Researcher: The site is largely hydrophobic, with helices bearing leucines, isoleucines and aromatic rings beside a loop that mixes charged and nonpolar residues. How can a minibinder cover the oily surface while accommodating the polar groups? The target is a LysR-family regulatory helix-turn-helix protein from Qipengyuania nanhaisediminis.

Target: MSKKRMETLRLIQLSAFVAAAEKGSVTEAARELGVHRSNVSRYIMDLEDWLSRPLTTDDVPLELTVYGRQFLPIAQQVIELLNDARASLPAAGQ

Starting binder: SEEAREELERVYREILDLAKGNPLVRVIFAILVDNLIGEDDEDEFFDREVVLAAFRRLARRVRGDPELYRLVARFIRLLEESQ

Structure prediction before any mutation:
């Protein structure tokens, strides 16, 4: 309940969009993320709700909206930054 | 505590408003705050050191933009004060 009131964003929601956009396929994104295809669709829909903008069309095969094409590099930069931050930390510091 | 939660909500909304012209910063804040409130049972929890490292990297990326730099520095200070 608290997360919905603050309207925060889950990393998996962002990752699902990026994977689907890069693969051109919700099915391939699901395989990459280790989740069911329906979960990928739900994550992307929740991300679109958070942004108040559609990122993908309802078309098959998967296509990005104009905003989706603009947002993709931003999403990629966020993921890269988080991955680099995690990789920069020594495991022994735990 | 409920008081700590209310303060976090207030700070979060203020930071998102200050970052309204920068989707990169808004998305990073939203993800990192989600990690800090950690009440859902799903994965992708970052420990505190990863969160701080992420914000230091963001600060380096926006070093040439004083408004964004101050915003990121403010968030780092807020995180450190919550310890």
């Amino acid at each position: 309940m608290s997360k919905k009131r603050m309207e925060t964003l889950r990393l998996i929601q962002l990752s699902a969009f990026v994977a689907a956009a890069e693969k051109g396929s919700v099915t391939e994104a699901a395989r990459e993320l280790g989740v069911h295809r329906s979960n990928v669709s739900r994550y992307i829909m929740d991300l679109e709700d958070w942004l108040s903008r559609p990122l993908t069309t309802d078309d098959v095969p998967l296509e990005l909206t104009v905003y989706g094409r603009q947002f993709l590099p931003i999403a990629q930069q966020v993921i890269e930054l988080l991955n680099d931050a995690r990789a920069s930390l020594p495991a022994a510091g735990q | 505590s409920e008081e700590a939660r209310e303060e976090l909500e207030r700070v979060y909304r203020e930071i998102l408003d200050l970052a309204k012209g920068n989707p990169l910063v808004r998305v990073i804040f939203a993800i990192l705050v989600d990690n800090l409130i950690g009440e859902d049972d799903e994965d992708e929890f970052f420990d505190r050191e990863v969160v701080l490292a992420a914000f230091r990297r963001l600060a380096r990326r926006v070093r040439g933009d004083p408004e964004l730099y101050r915003l990121v520095a403010r968030f780092i200070r807020l995180l450190e004060e919550s310890q």

Modeller: The binder lays its second and third helices against the target's helices, while its first reaches the loop. All structures and outcomes here are computed, so even plausible effects on binding remain unmeasured.

Researcher: Each step mutates the baseline, the best binder so far. What does D34A do?

Modeller: It is superior by the score and becomes the baseline. In helix 2, Asp34 hydrogen-bonds to target Thr8 and touches Leu9, whereas alanine only rests against Thr8. Binder Asp40 also gains a salt bridge to target Arg10. Perhaps the old hydrogen bond does not repay the cost of partly burying a charge.

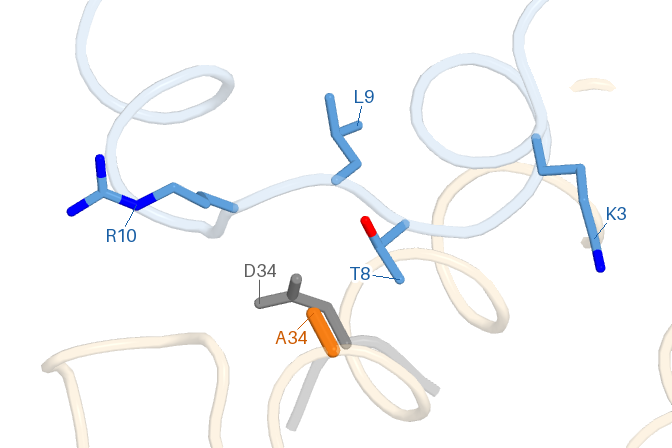
D34A near target Thr8, Leu9 and Arg10, with the old side chain gray, the new one orange and target residues blue. In every panel, a dashed line is a polar contact in that particular model; the text counts only contacts that most of the models share.

Researcher: What about A30K, D40L, E42D and R57G together?

Modeller: By the score they are far inferior, and no reliable placement emerges. Lysine may crowd Ala30's seat against target Thr8, Leu9 and Trp50. But the step also removes the side chains that pair with target Arg10 and cover Leu81, Asp84 and Ala85, so the cause is unresolved.

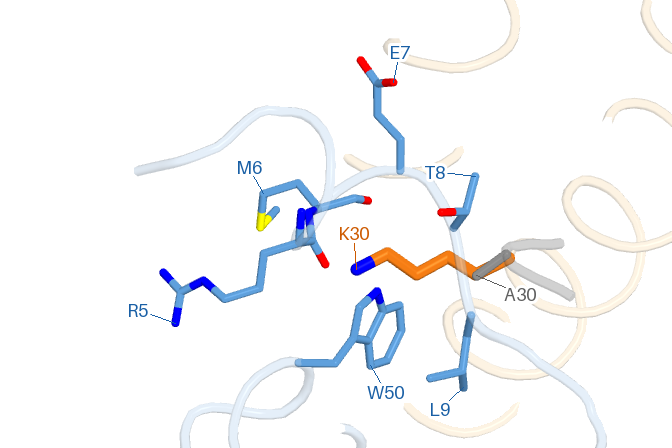
A30K, overlaid on the earlier pose, with target Thr8, Leu9 and Trp50.

Researcher: And V50I, in helix 3?

Modeller: The score is about level, so valine stays. Both side chains lie against target Arg86 and Leu89, and the extra carbon finds no new partner.

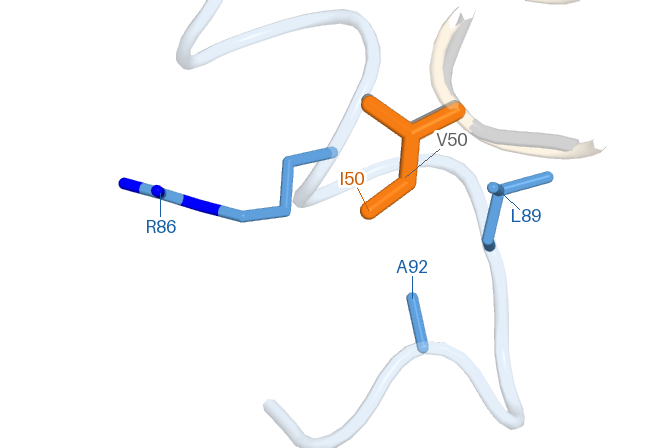
V50I beside target Arg86 and Leu89.

Researcher: How do A30E, E42A, E44Q and F45Y fare?

Modeller: They are inferior by the score. The binder shifts, and Glu30 keeps target Trp50 but loses alanine's contacts with Thr8 and Leu9, including the backbone hydrogen bond to Leu9. In the binder's loop, Tyr45 only grazes target Arg86, where phenylalanine covers both it and Leu82. Position 30 may need to be small, though it never changes alone.

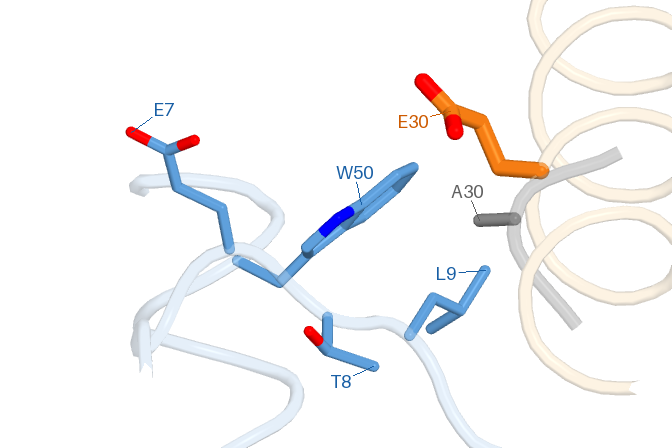
A30E with target Thr8, Leu9 and Trp50.

Researcher: What does A53G do by itself?

Modeller: It makes the design far inferior by the score, despite new hydrogen bonds elsewhere. Ala53 in helix 3 sits against target Ala85 and Leu89, while glycine hardly reaches Ala85. The methyl group probably fills a close-fitting gap, and glycine may also loosen the helix.

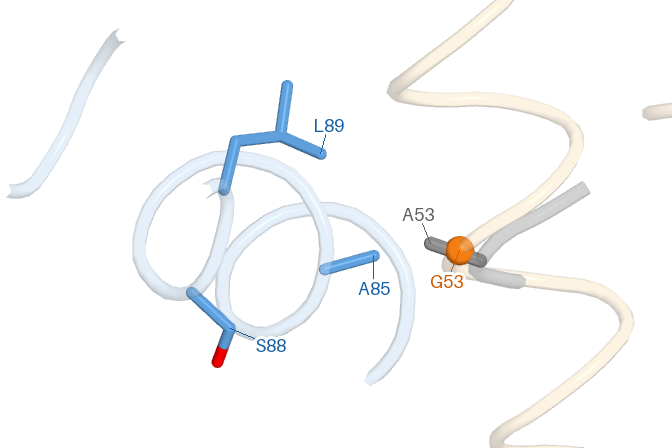
A53G opposite target Ala85, Ser88 and Leu89.

Researcher: Take E14Q, I37F, G38T and E49R.

Modeller: This set is superior by the score, and all four join D34A in the baseline. Ile37, at the end of helix 2, only brushes target Thr8, but Phe37 settles on Met6. Arg49 in helix 3 lies along target Leu89, which glutamate scarcely reaches. Thr38 grazes target Lys3, and Gln14 has no lasting contact. The added nonpolar coverage may outweigh losses such as the salt bridge to target Arg10, but no single mutation can take the credit.

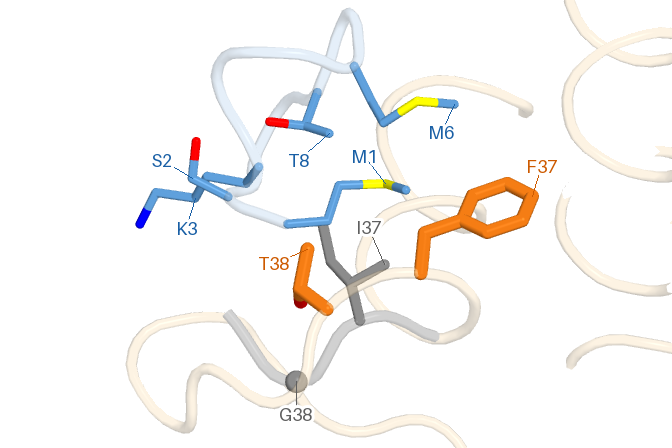
I37F and G38T near target Lys3, Met6 and Thr8.

Researcher: What happens with N35L, in helix 2?

Modeller: The result is far inferior by the score. Asn35 has no stable partner, and leucine reaches target Leu9, Arg10 and Leu11. However, the binder moves, losing Tyr12's hydrogen bond to the target's Glu7 backbone and Leu24's contact with target Val78. The new contacts seem to come at the expense of the overall fit.

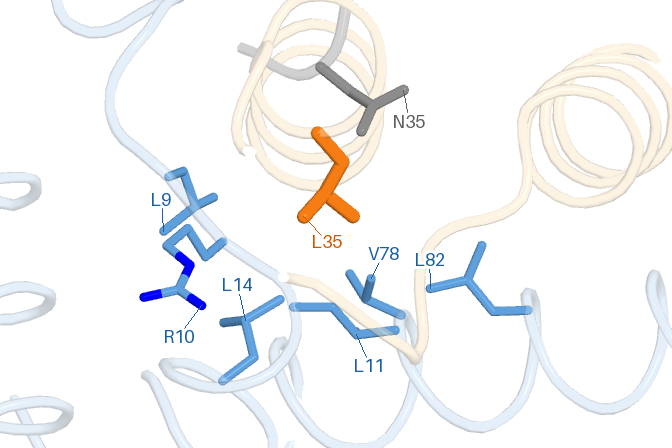
N35L with target Leu9, Arg10 and Leu11, the old binder overlaid on the new pose.

Researcher: And E9M, D43Y, E44S and F46P?

Modeller: The score rates them inferior. In the binder's loop, Tyr43 gains contact with target Arg10, but positions 44 and 46 both let go of target Leu11. In helix 1, position 9 leaves target Met6. Binder Phe45 takes up target Leu11 and Leu82, apparently without making up the difference.

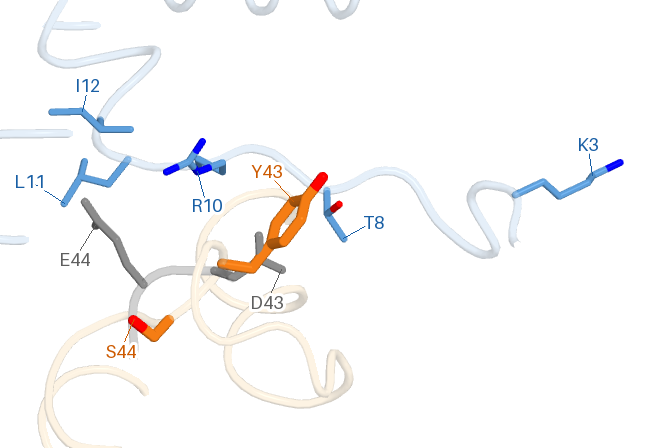
D43Y and E44S near target Arg10, Leu11 and Ile12.

Researcher: How about Y12E, F46L, A54L and L58Q?

Modeller: They are inferior by a wide margin on the score. Glu12 forms a salt bridge with target Arg5, giving up tyrosine's contact with Met6 and hydrogen bond to Glu7. Leu46 trades target Leu11 for Arg86, Leu54 presses on target Leu81 and Ala85, and Gln58 stays marginal. The binder shifts and Ala30 loses its backbone bond to target Leu9, suggesting a poorer grip on the target's loop.

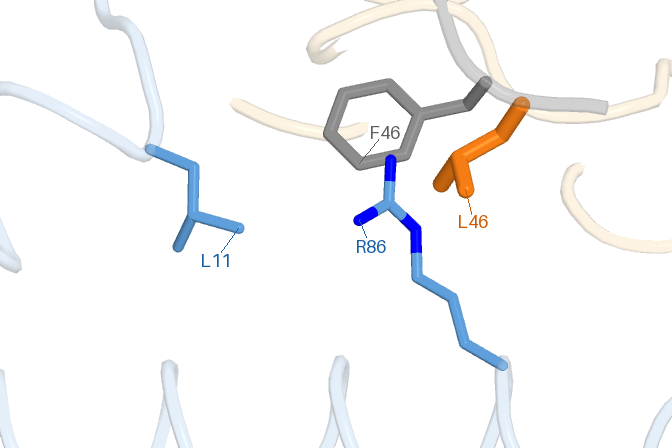
F46L with target Leu11 and Arg86.

Researcher: What of L24R, T38N, D41P and E42D?

Modeller: Far inferior by the score. Arg24 in helix 2 hydrogen-bonds to target Gln77 and still touches Val78, but brings a charge to a nonpolar patch. Binder Arg26 loses its salt bridge to target Glu7, and Ala30 its backbone bond to target Leu9. The three mutated loop positions have little contact to lose, though proline could reshape that loop.

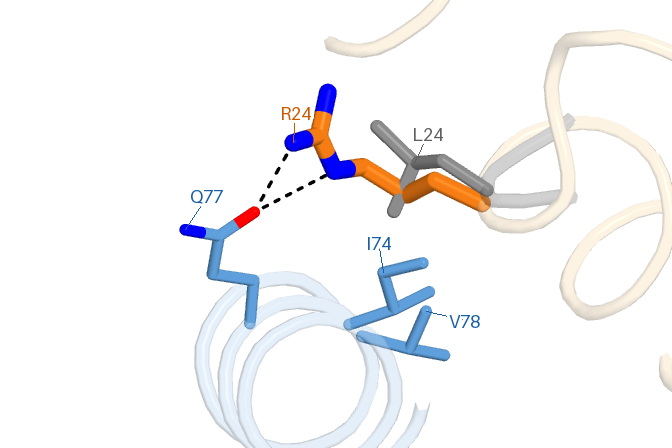
L24R beside target Ile74, Gln77 and Val78.

Researcher: Consider E9N, L32K, F46N and R49K.

Modeller: The score again marks a far inferior design. Asn9 leaves target Met6, Asn46 leaves target Leu11, and Lys49 makes only glancing contact with target Leu89. Lys32 in helix 2 still meets target Leu82, but puts a charge beside it. Each change plausibly weakens the nonpolar coverage.

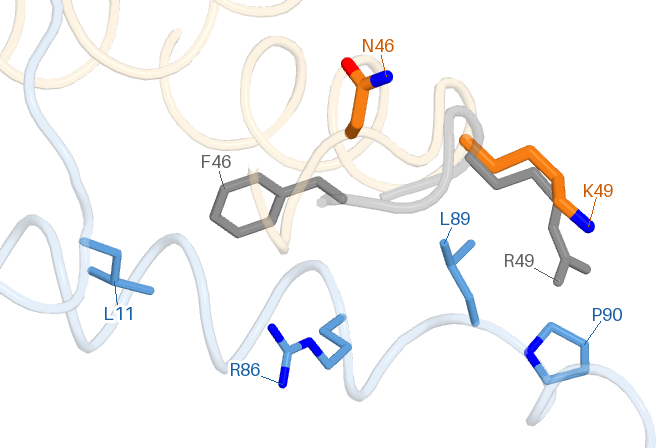
F46N and R49K with target Leu11, Arg86 and Leu89.

Researcher: And E9N with Y12F, D40E and R61L?

Modeller: That combination is inferior by the score. Without the hydroxyl, Phe12 loses the hydrogen bond to the target's Glu7 backbone, and positions 9 and 12 both leave target Met6. Leu61 in helix 3 swaps a hydrogen bond with target Gln77 for contact with Leu81, while Glu40 holds nothing. The lost bonds and coverage may both contribute.

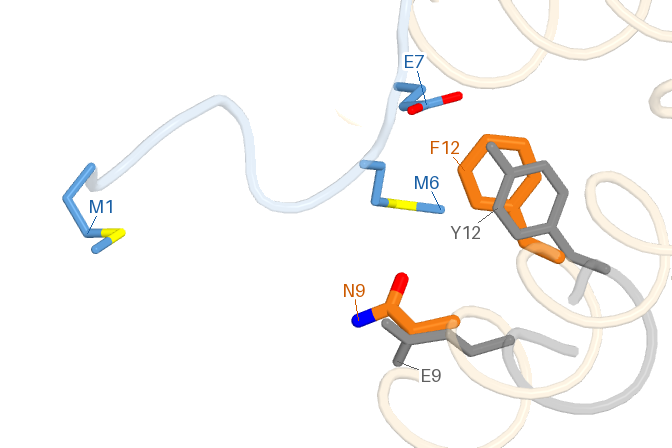
Y12F and E9N near target Met1, Met6 and Glu7.

Researcher: What do E42R, F46H, L58R and R61Q give?

Modeller: A design far inferior by the score, with no dependable binding arrangement. The baseline has Phe46 on target Leu11 and Arg61 bonded to target Gln77. The new arginines could be unwelcome, at 42 near target Lys3 and Arg10 and at 58 near target Leu81, but that is conjecture.

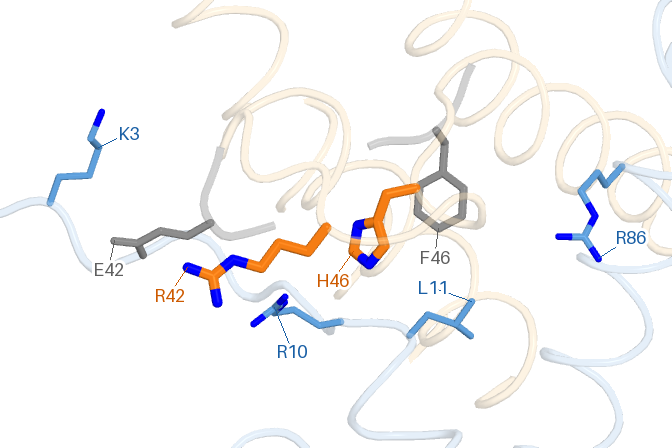
F46H and E42R with target Lys3, Arg10 and Leu11.

Researcher: How do L24F, L32V, E42L and R57M compare?

Modeller: They come out inferior by the score. Phe24 adds contact with target Leu81, Met57 keeps arginine's three partners, and Leu42 finds none. The shorter Val32 nearly loses target Leu82. That gap could matter, as could removing the positive charge beside target Asp84.

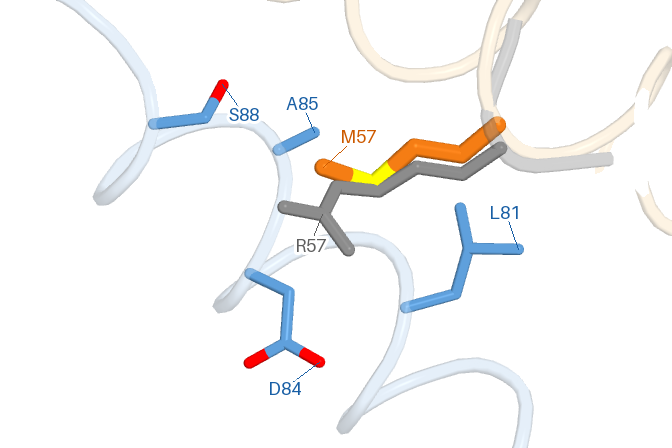
R57M against target Leu81, Asp84 and Ala85.

Researcher: What about V27M alone?

Modeller: By the score it is far inferior. Val27 in helix 2 nestles among target Leu14, Trp50, Phe71 and Val78. Methionine loses Val78 and reaches Leu9, which binder Ala30 no longer packs against. The pocket seems to suit a compact, branched side chain better than a long, flexible one.

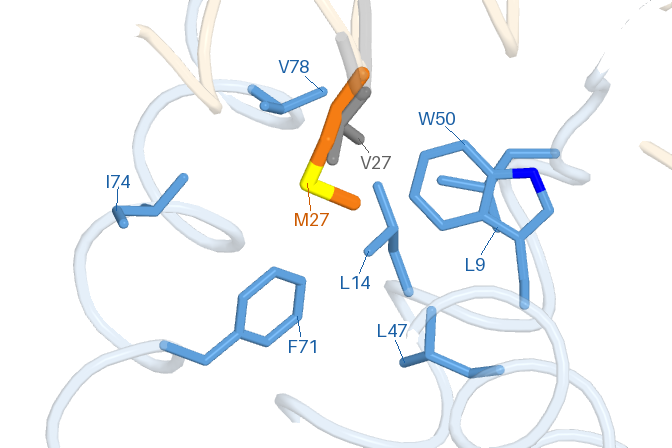
V27M among target Leu9, Leu14, Trp50, Phe71 and Val78.

Researcher: And V50I on the present baseline?

Modeller: It is once more about even by the score and is not kept. Target Arg86 and Leu89 remain its partners, so either branched residue appears to fit.

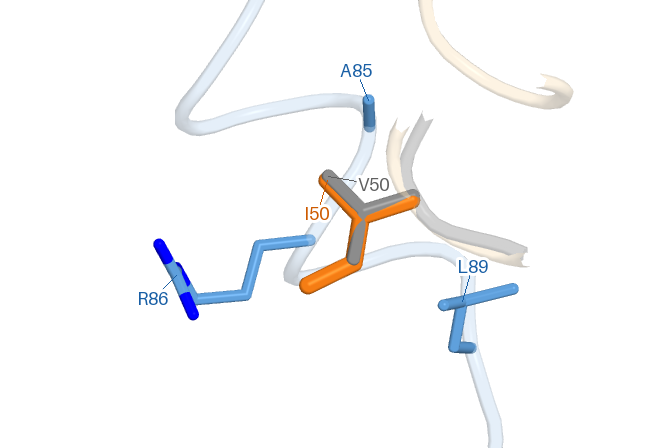
V50I near target Ala85, Arg86 and Leu89.

Researcher: Which design is best overall?

Modeller: The one carrying D34A, E14Q, I37F, G38T and E49R. It is superior to the start by the score, and its interface is predicted with confidence.

Final binder: SEEAREELERVYRQILDLAKGNPLVRVIFAILVANLFTEDDEDEFFDRRVVLAAFRRLARRVRGDPELYRLVARFIRLLEESQ

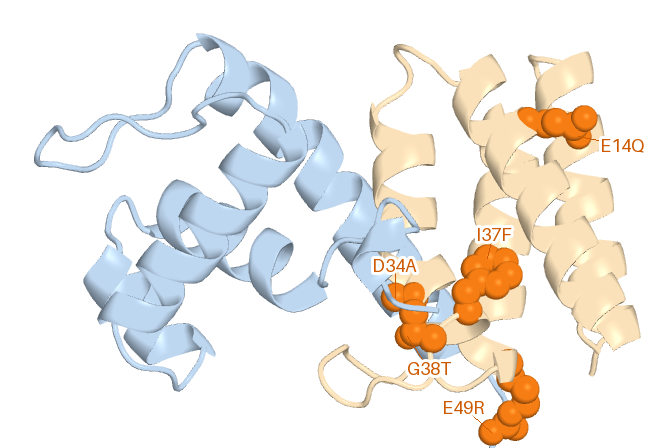
The final complex, with the target pale blue, the binder pale orange and side chains that differ from the start as orange spheres.

Researcher: So what does this target want from a binder?

Modeller: The predictions favor closely fitted nonpolar side chains. Single mutations give the clearest evidence: compact Val27 in the pocket by target Trp50 and Phe71, Ala53 against target Ala85, and alanine over aspartate at 34. Position 50 accepts valine or isoleucine.

Grouped mutations suggest, less firmly, keeping Ala30 small against the target's loop, Leu24 and Leu32 on target Val78 and Leu82, and Phe46 on target Leu11. Around the rim, they favor Tyr12 bonded to the target's Glu7 backbone, Phe37 on target Met6, and the long arginines at 49, 57 and 61 along the target's final helix.

The predictions discourage methionine at 27, glycine at 53, leucine at 35 and, tentatively, new charges on the nonpolar face of helix 2. Extra contacts are a poor bargain when they displace the ones already holding the binder in position.